The binder covered a largely helical surface of a (2Fe-2S) ferredoxin domain-containing protein from Zetaproteobacteria, where glutamate, glutamine and asparagine side chains lay among leucines and valines. It was an antibody Fv, and its residues are numbered sequentially along each chain. All structures and changes in binding were computed, not measured.

Target sequence: MNNEAASDKQPSIEVCFGPECSDLGGRELAAELEAQGLKCIEGDCRDQCPNAPLVLVNNRMITDASVQKVLSRVNAE

Starting Fv: VH: QVQLVQSGAEVKKPGSSVKVSCKASGGSFSKYVWSWVRQAPGQGLEYLGYIYLKLNLENYNEKFKGRVTITADKSTSTAYMELSSLRSEDTAVYYCARLTMIIVPDIDNEDVWGQGTMVTVSS VL: DVVMTQSPLSLPVTLGQPASISCRSSQSLVLSDGNTYLNWFQQRPGQSPRRLIYKVSNRDSGVPDRFSGSGSGTDFTLKISRVEAEDVGVYYCMQDRVALLTFGQGTKLEIK

In the starting model, the heavy chain engaged target Gln36, Leu38, Val74 and Asn75, while the light chain engaged target Glu32, Ala35, Gln36, Val67 and Gln68. Each design was built on and compared with the reference, the best design up to that point. Mutations were carried forward only when a design became the reference.

The first design changed heavy-chain Leu57 to Gln, Ile102 to Leu and Ile103 to Gly. Leu57, in CDR-H2, only grazed the target. Both CDR-H3 isoleucines rested against target Gln36, and Ile103 also met Leu38 and hydrogen-bonded through its backbone to Asn75. Relative to the reference, these mutations made the predicted interaction far weaker. No reliable pose emerged. Glycine may have removed packing and loosened the loop, although its effect was not isolated.

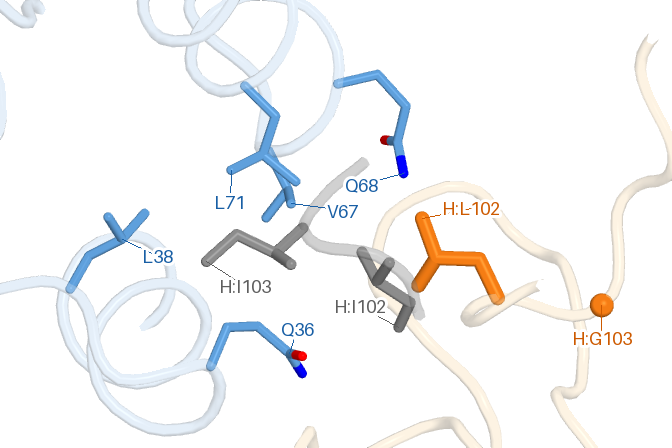
Heavy-chain Ile102 to Leu and Ile103 to Gly are overlaid on the reference pose near target Gln36 and Leu38, with old side chains gray, new ones orange and target residues blue. Throughout, dashed lines are the polar contacts of just the one model drawn; the text counts only contacts that most of the models share.

The second design combined heavy-chain Asn56 to Ser with light-chain Leu31 to Tyr and Arg97 to Ser. Asn56 had brushed target Ser7 and Asp8, Leu31 (CDR-L1) had contacted Glu32 and Val67, and Arg97 (CDR-L3) had formed a salt bridge with Glu32. With these mutations in place, modelled binding was weaker than for the reference. Ser56 bonded to the target Asp8 backbone, and Tyr31 met Gln36 and Val67. These gains apparently did not offset losses that included the salt bridge and the backbone bond from light-chain Ser32 to target Glu32.

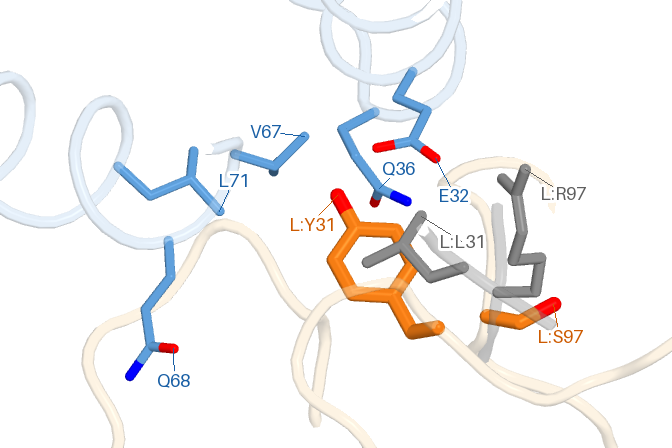
Light-chain Leu31 to Tyr and Arg97 to Ser are shown with target Glu32, Gln36 and Val67.

The third design changed only light-chain Asp33 to Lys. The aspartate had leaned against target Gln68 and hydrogen-bonded to it. In silico, affinity declined relative to the reference. Lysine found no lasting partner, and neighbouring Ser32 lost its bonds to target Glu32. A short hydrogen-bond acceptor probably suited the glutamine amide and helped seat CDR-L1.

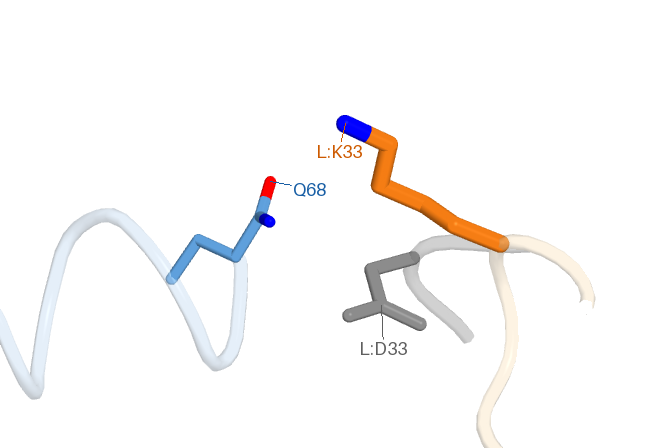
Light-chain Asp33 to Lys is shown with target Gln68.

The fourth design changed heavy-chain Ile103 to Leu, at the position touching target Gln36, Leu38 and Asn75. When this mutation was applied, binding was predicted to strengthen, and the design became the reference. Leucine kept the same partners, so these contacts did not explain the gain. Moving the side-chain branch farther from the backbone may have eased the fit.

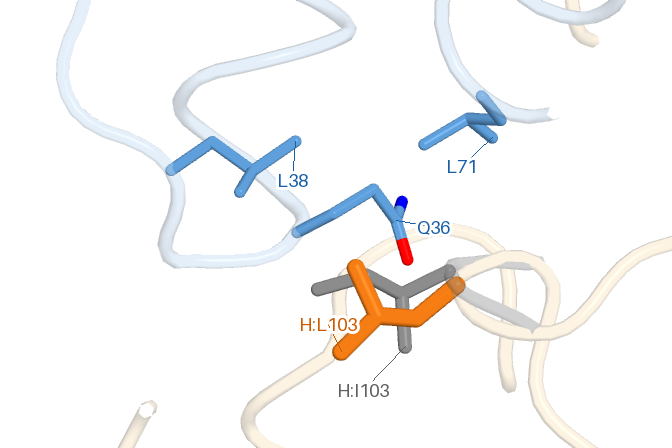
Heavy-chain Ile103 to Leu is shown with target Gln36, Leu38 and Leu71.

The fifth design carried heavy-chain Leu55 to Phe and Asn59 to Asp, with light-chain Arg97 to Lys. Leu55 had lain against target Pro11 and Val74, Asn59 had skimmed Gln36 and Gly37, and Arg97 had paired with Glu32. The computed consequence was weakened binding. Phe55 additionally reached target Gln10 and Leu38, but Asp59 made no stable contact and Lys97 formed no salt bridge. Broader hydrophobic coverage was seemingly insufficient in this combination.

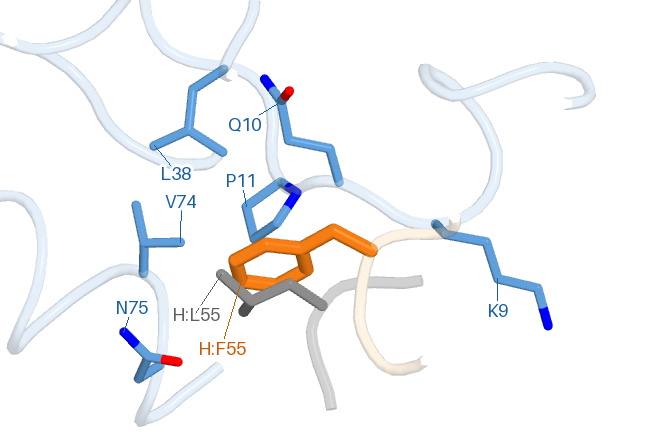
Heavy-chain Leu55 to Phe is shown with target Gln10, Pro11, Leu38 and Val74.

In the sixth design, heavy-chain Asn56 to Asp and Glu58 to Asp accompanied light-chain Leu31 to Phe. Asn56 had touched target Lys9 and Leu31 had touched Glu32, whereas Glu58 had no regular partner. The mutations appeared to leave predicted affinity lower. Neither aspartate gained a contact, and Phe31 lay against target Val67 and Gln68 instead. The ring may have displaced CDR-L1, since light-chain Ser32 lost its backbone bond.

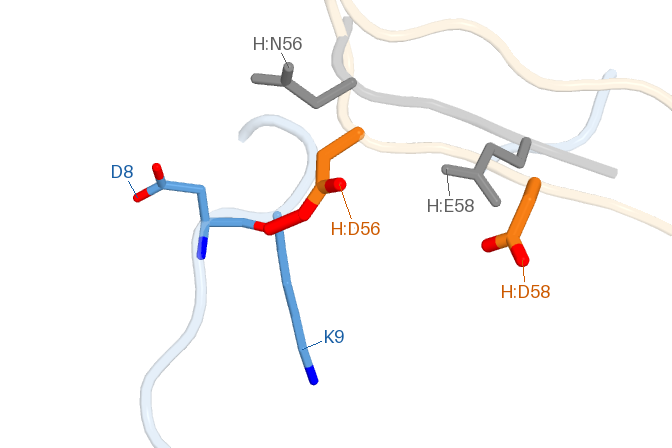
Heavy-chain Asn56 to Asp and Glu58 to Asp are shown with target Asp8 and Lys9.

The seventh design introduced heavy-chain Leu57 to Asn and Ile102 to Pro, with light-chain Arg97 to Phe. The original residues had contacted target Leu38, Gln36 and Glu32, respectively. Relative to the reference, the modelled interaction became much weaker. Asn57 bonded to the target Gly37 backbone and Pro102 still met Gln36, but Glu32 lost its salt bridge, its packing with light-chain Leu31 and its bond to the Ser32 backbone. Several disturbances probably added together.

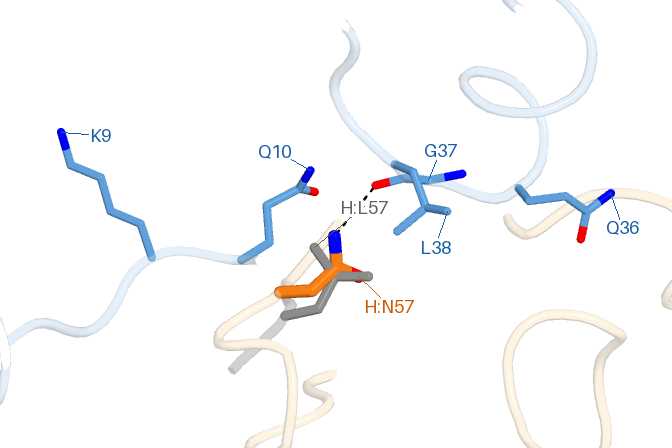
Heavy-chain Leu57 to Asn is shown with target Gly37 and Leu38.

The eighth design combined heavy-chain Tyr52 to Ser and Leu103 to Asn with light-chain Val98 to Phe. Tyr52 had hydrogen-bonded to target Asn75, Leu103 had covered Gln36 and Leu38, and Val98 had touched Ala35. With these in place, predicted binding was far weaker than for the reference. The complex could not be modelled with confidence. Shortening the tyrosine and placing a polar amide beside target Leu38 were both plausible causes.

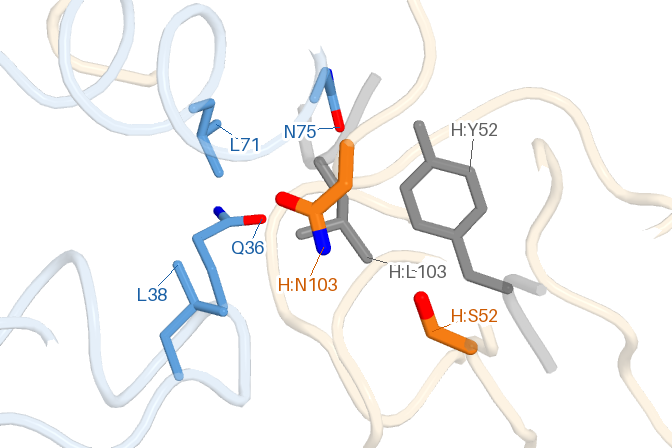
Heavy-chain Leu103 to Asn and Tyr52 to Ser are shown with target Gln36, Leu38 and Asn75.

The ninth design changed heavy-chain Asn59 to Ser, and light-chain Ser32 to Asn and Arg97 to Tyr. Asn59 had made only glancing contact, whereas both light-chain residues had bonded to target Glu32. Computed affinity declined sharply relative to the reference. Ser59 had no stable partner, Asn32 merely brushed the target, and Tyr97 kept only the backbone bond to target Gln36. Loss of the serine's hydrogen bonds likely contributed.

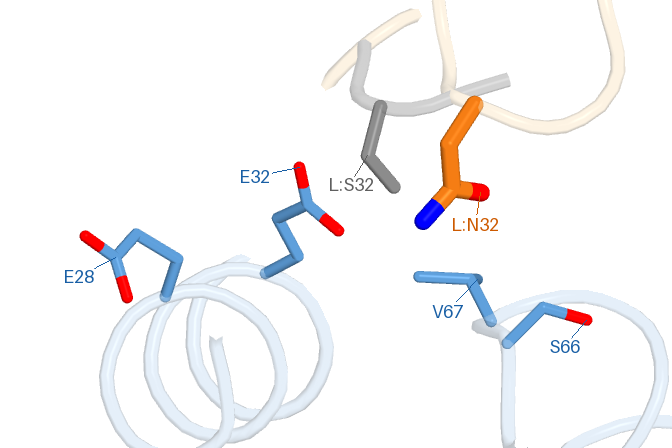
Light-chain Ser32 to Asn is shown with target Glu32, Ser66 and Val67.

The tenth design joined heavy-chain Ile102 to Pro and Ile107 to Tyr with light-chain Leu31 to Ile. Ile102 had met target Gln36 and Leu31 had met Glu32, while Ile107 had no persistent contact. With these mutations applied, binding was expected to weaken. Pro102 retained its partner, Ile31 added target Val67 and Tyr107 remained unengaged. Heavy-chain Leu103 gained a backbone bond to target Gln36, but the light-chain Arg97 salt bridge and Val98 packing disappeared, suggesting an unfavourable shift among the loops.

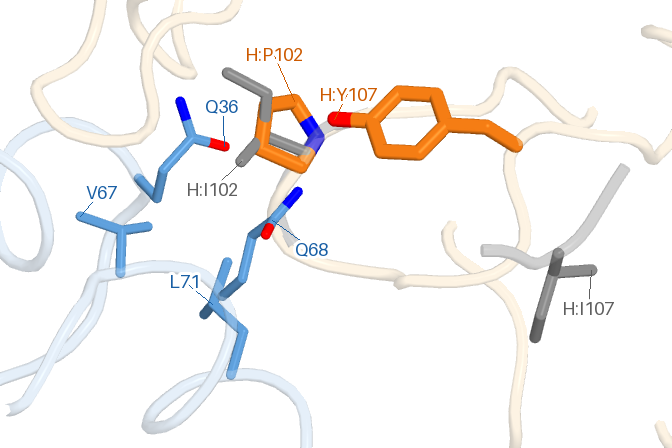
Heavy-chain Ile102 to Pro and Ile107 to Tyr are shown with target Gln36, Val67 and Leu71.

The eleventh design carried heavy-chain Tyr52 to Asn and Leu103 to Ile, with light-chain Leu31 to Phe. Tyr52 had bonded to target Asn75, Leu103 had spanned Gln36 and Leu38, and Leu31 had touched Glu32. The predicted consequence was weakened binding. Asn52, probably too short, lost contact, and Ile103 no longer met target Gln36. Phe31 touched target Glu32 and Val67, but light-chain Ser32 lost its hydrogen bonds, again suggesting crowding by the ring.

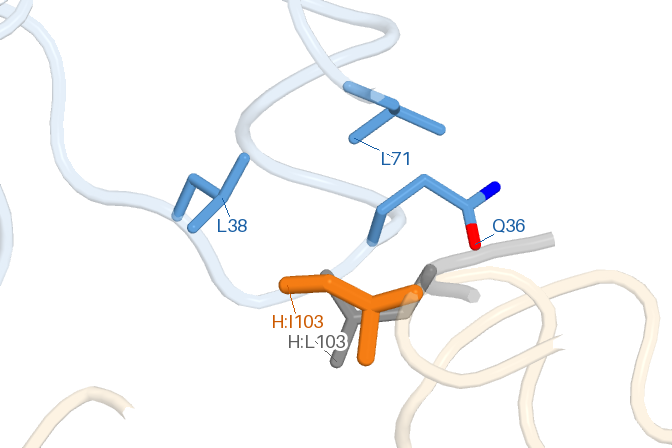
Heavy-chain Leu103 to Ile is shown with target Gln36, Leu38 and Leu71.

The twelfth design isolated heavy-chain Ile102 to Pro, where isoleucine had rested on target Gln36. This mutation seemed to leave modelled affinity lower. Proline kept that contact, yet heavy-chain Tyr50 lost its bond to the Gln36 backbone, and target Glu32 lost contact with light-chain Leu31 and the Ser32 backbone. Proline's constrained geometry may have altered how both chains settled on the target.

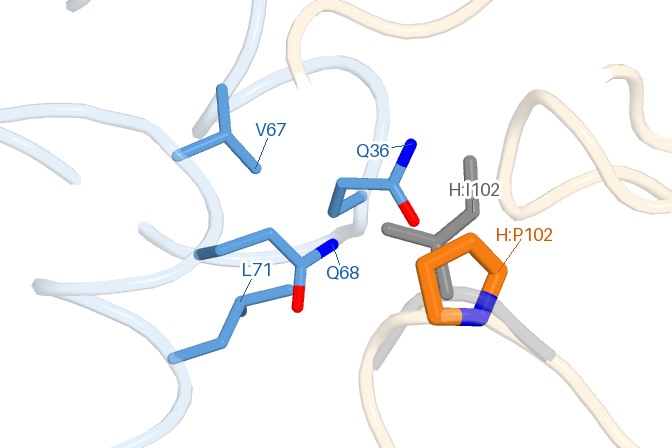
Heavy-chain Ile102 to Pro is shown with target Gln36, Val67, Gln68 and Leu71.

The thirteenth design combined heavy-chain Pro105 to Glu with light-chain Asp96 to Thr and Arg97 to Tyr. Pro105 had lain against target Leu71, Asp96 had no regular partner, and Arg97 had paired with Glu32. Relative to the reference, the mutations made the predicted interaction stronger, and all three were carried forward. Glu105 only grazed target Gln68, Thr96 remained unengaged, and Tyr97 kept the backbone bond to Gln36. The salt bridge and light-chain Val98 packing were lost. The contacts did not account for the improvement, but the salt bridge was evidently dispensable here.

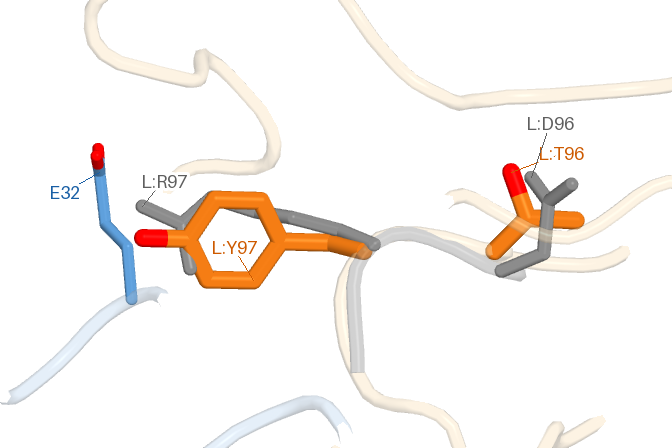
Light-chain Arg97 to Tyr and Asp96 to Thr are shown with target Glu32.

The fourteenth design introduced heavy-chain Tyr52 to Thr and Leu103 to Tyr, with light-chain Asp33 to Ser. Tyr52 and Asp33 had bonded to target Asn75 and Gln68, respectively, and Leu103 had covered Gln36 and Leu38. With these in place, computed binding was far weaker than for the reference. No dependable pose was found. Tyrosine may have been too bulky at position 103, and the shorter residues may have failed to reach their partners.

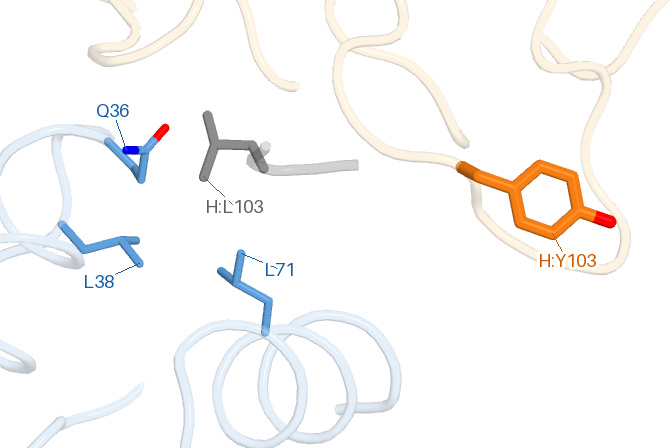
Heavy-chain Leu103 to Tyr is overlaid on the reference pose near target Gln36, Leu38 and Leu71.

In the fifteenth design, heavy-chain Asn59 to Arg and Ile102 to Arg accompanied light-chain Ser32 to Thr. Asn59 had no lasting contact, Ile102 had touched target Gln36, and Ser32 had bonded to Glu32. In silico, affinity fell steeply relative to the reference. The binder's placement was uncertain, but a long, charged residue at position 102 may have fitted poorly near target Val67 and Leu71.

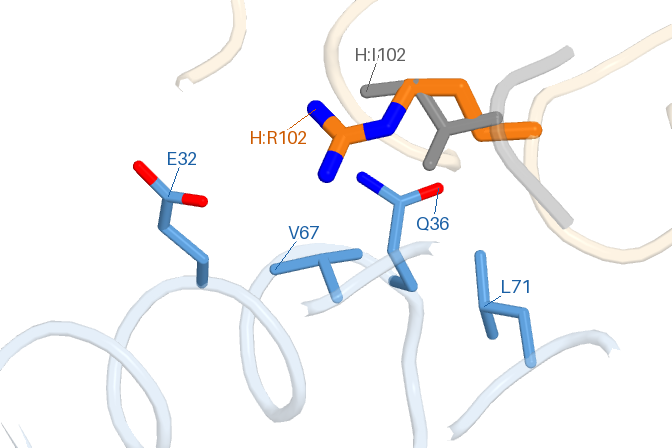
Heavy-chain Ile102 to Arg is shown with target Glu32, Gln36, Val67 and Leu71.

The sixteenth design changed heavy-chain Val33 to Ala (CDR-H1) and Thr100 to Pro (CDR-H3), and light-chain Val98 to Ser. Neither heavy-chain residue had consistently touched the target, and Val98 had only skimmed target Ala35. When these were applied, binding was predicted to strengthen, and the design became the reference. Ser98 hydrogen-bonded to the Ala35 backbone, as a valine side chain cannot. Heavy-chain Glu105 now met target Leu71 and bonded to Asn75, and heavy-chain Leu57 reached Gln10, although Tyr50 lost its bond. Ala33 and Pro100 remained unengaged but may have reshaped the loops; the individual contributions were not separated.

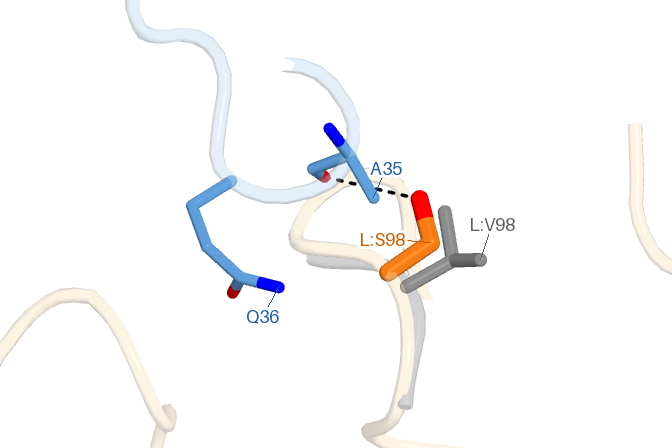
Light-chain Val98 to Ser is shown with target Ala35 and Gln36.

This design was the best overall, with a confidently modelled interface and predicted binding far stronger than at the start. It carried heavy-chain Ala33, Pro100, Leu103 and Glu105, and light-chain Thr96, Tyr97 and Ser98. Its heavy-chain framework also touched the target's N-terminus through Ala72 and Tyr80.

Final Fv: VH: QVQLVQSGAEVKKPGSSVKVSCKASGGSFSKYAWSWVRQAPGQGLEYLGYIYLKLNLENYNEKFKGRVTITADKSTSTAYMELSSLRSEDTAVYYCARLPMILVEDIDNEDVWGQGTMVTVSS VL: DVVMTQSPLSLPVTLGQPASISCRSSQSLVLSDGNTYLNWFQQRPGQSPRRLIYKVSNRDSGVPDRFSGSGSGTDFTLKISRVEAEDVGVYYCMQTYSALLTFGQGTKLEIK

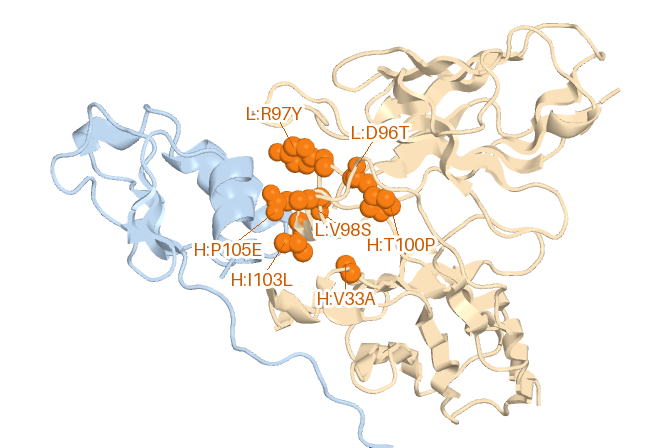
The final complex is shown with the target pale blue, the binder pale orange and side chains differing from the start as orange spheres.

Overall, the predictions favoured an aliphatic centre flanked by hydrogen bonds. Heavy-chain Ile102 and Leu103 formed that centre over target Gln36 and Leu38, and Leu103 was the only gain attributable to a single mutation. On one side, heavy-chain Tyr52, Lys54 and Glu105 bonded to target Asn75, with Leu55 against target Val74. On the other, small polar light-chain residues were preferred: Ser32 for target Glu32, Asp33 for Gln68 and, less certainly, Ser98 for the Ala35 backbone, which light-chain Ala99 also engaged. Light-chain position 97 supplied a backbone bond to target Gln36 and did not always need a positive charge. The predictions most directly disfavoured lysine at light-chain 33 and proline at heavy-chain 102. Combined mutations also argued against aromatic rings at light-chain 31, replacing light-chain Ser32, shortening heavy-chain Tyr52, arginine at heavy-chain 102, and glycine, asparagine or tyrosine at heavy-chain 103.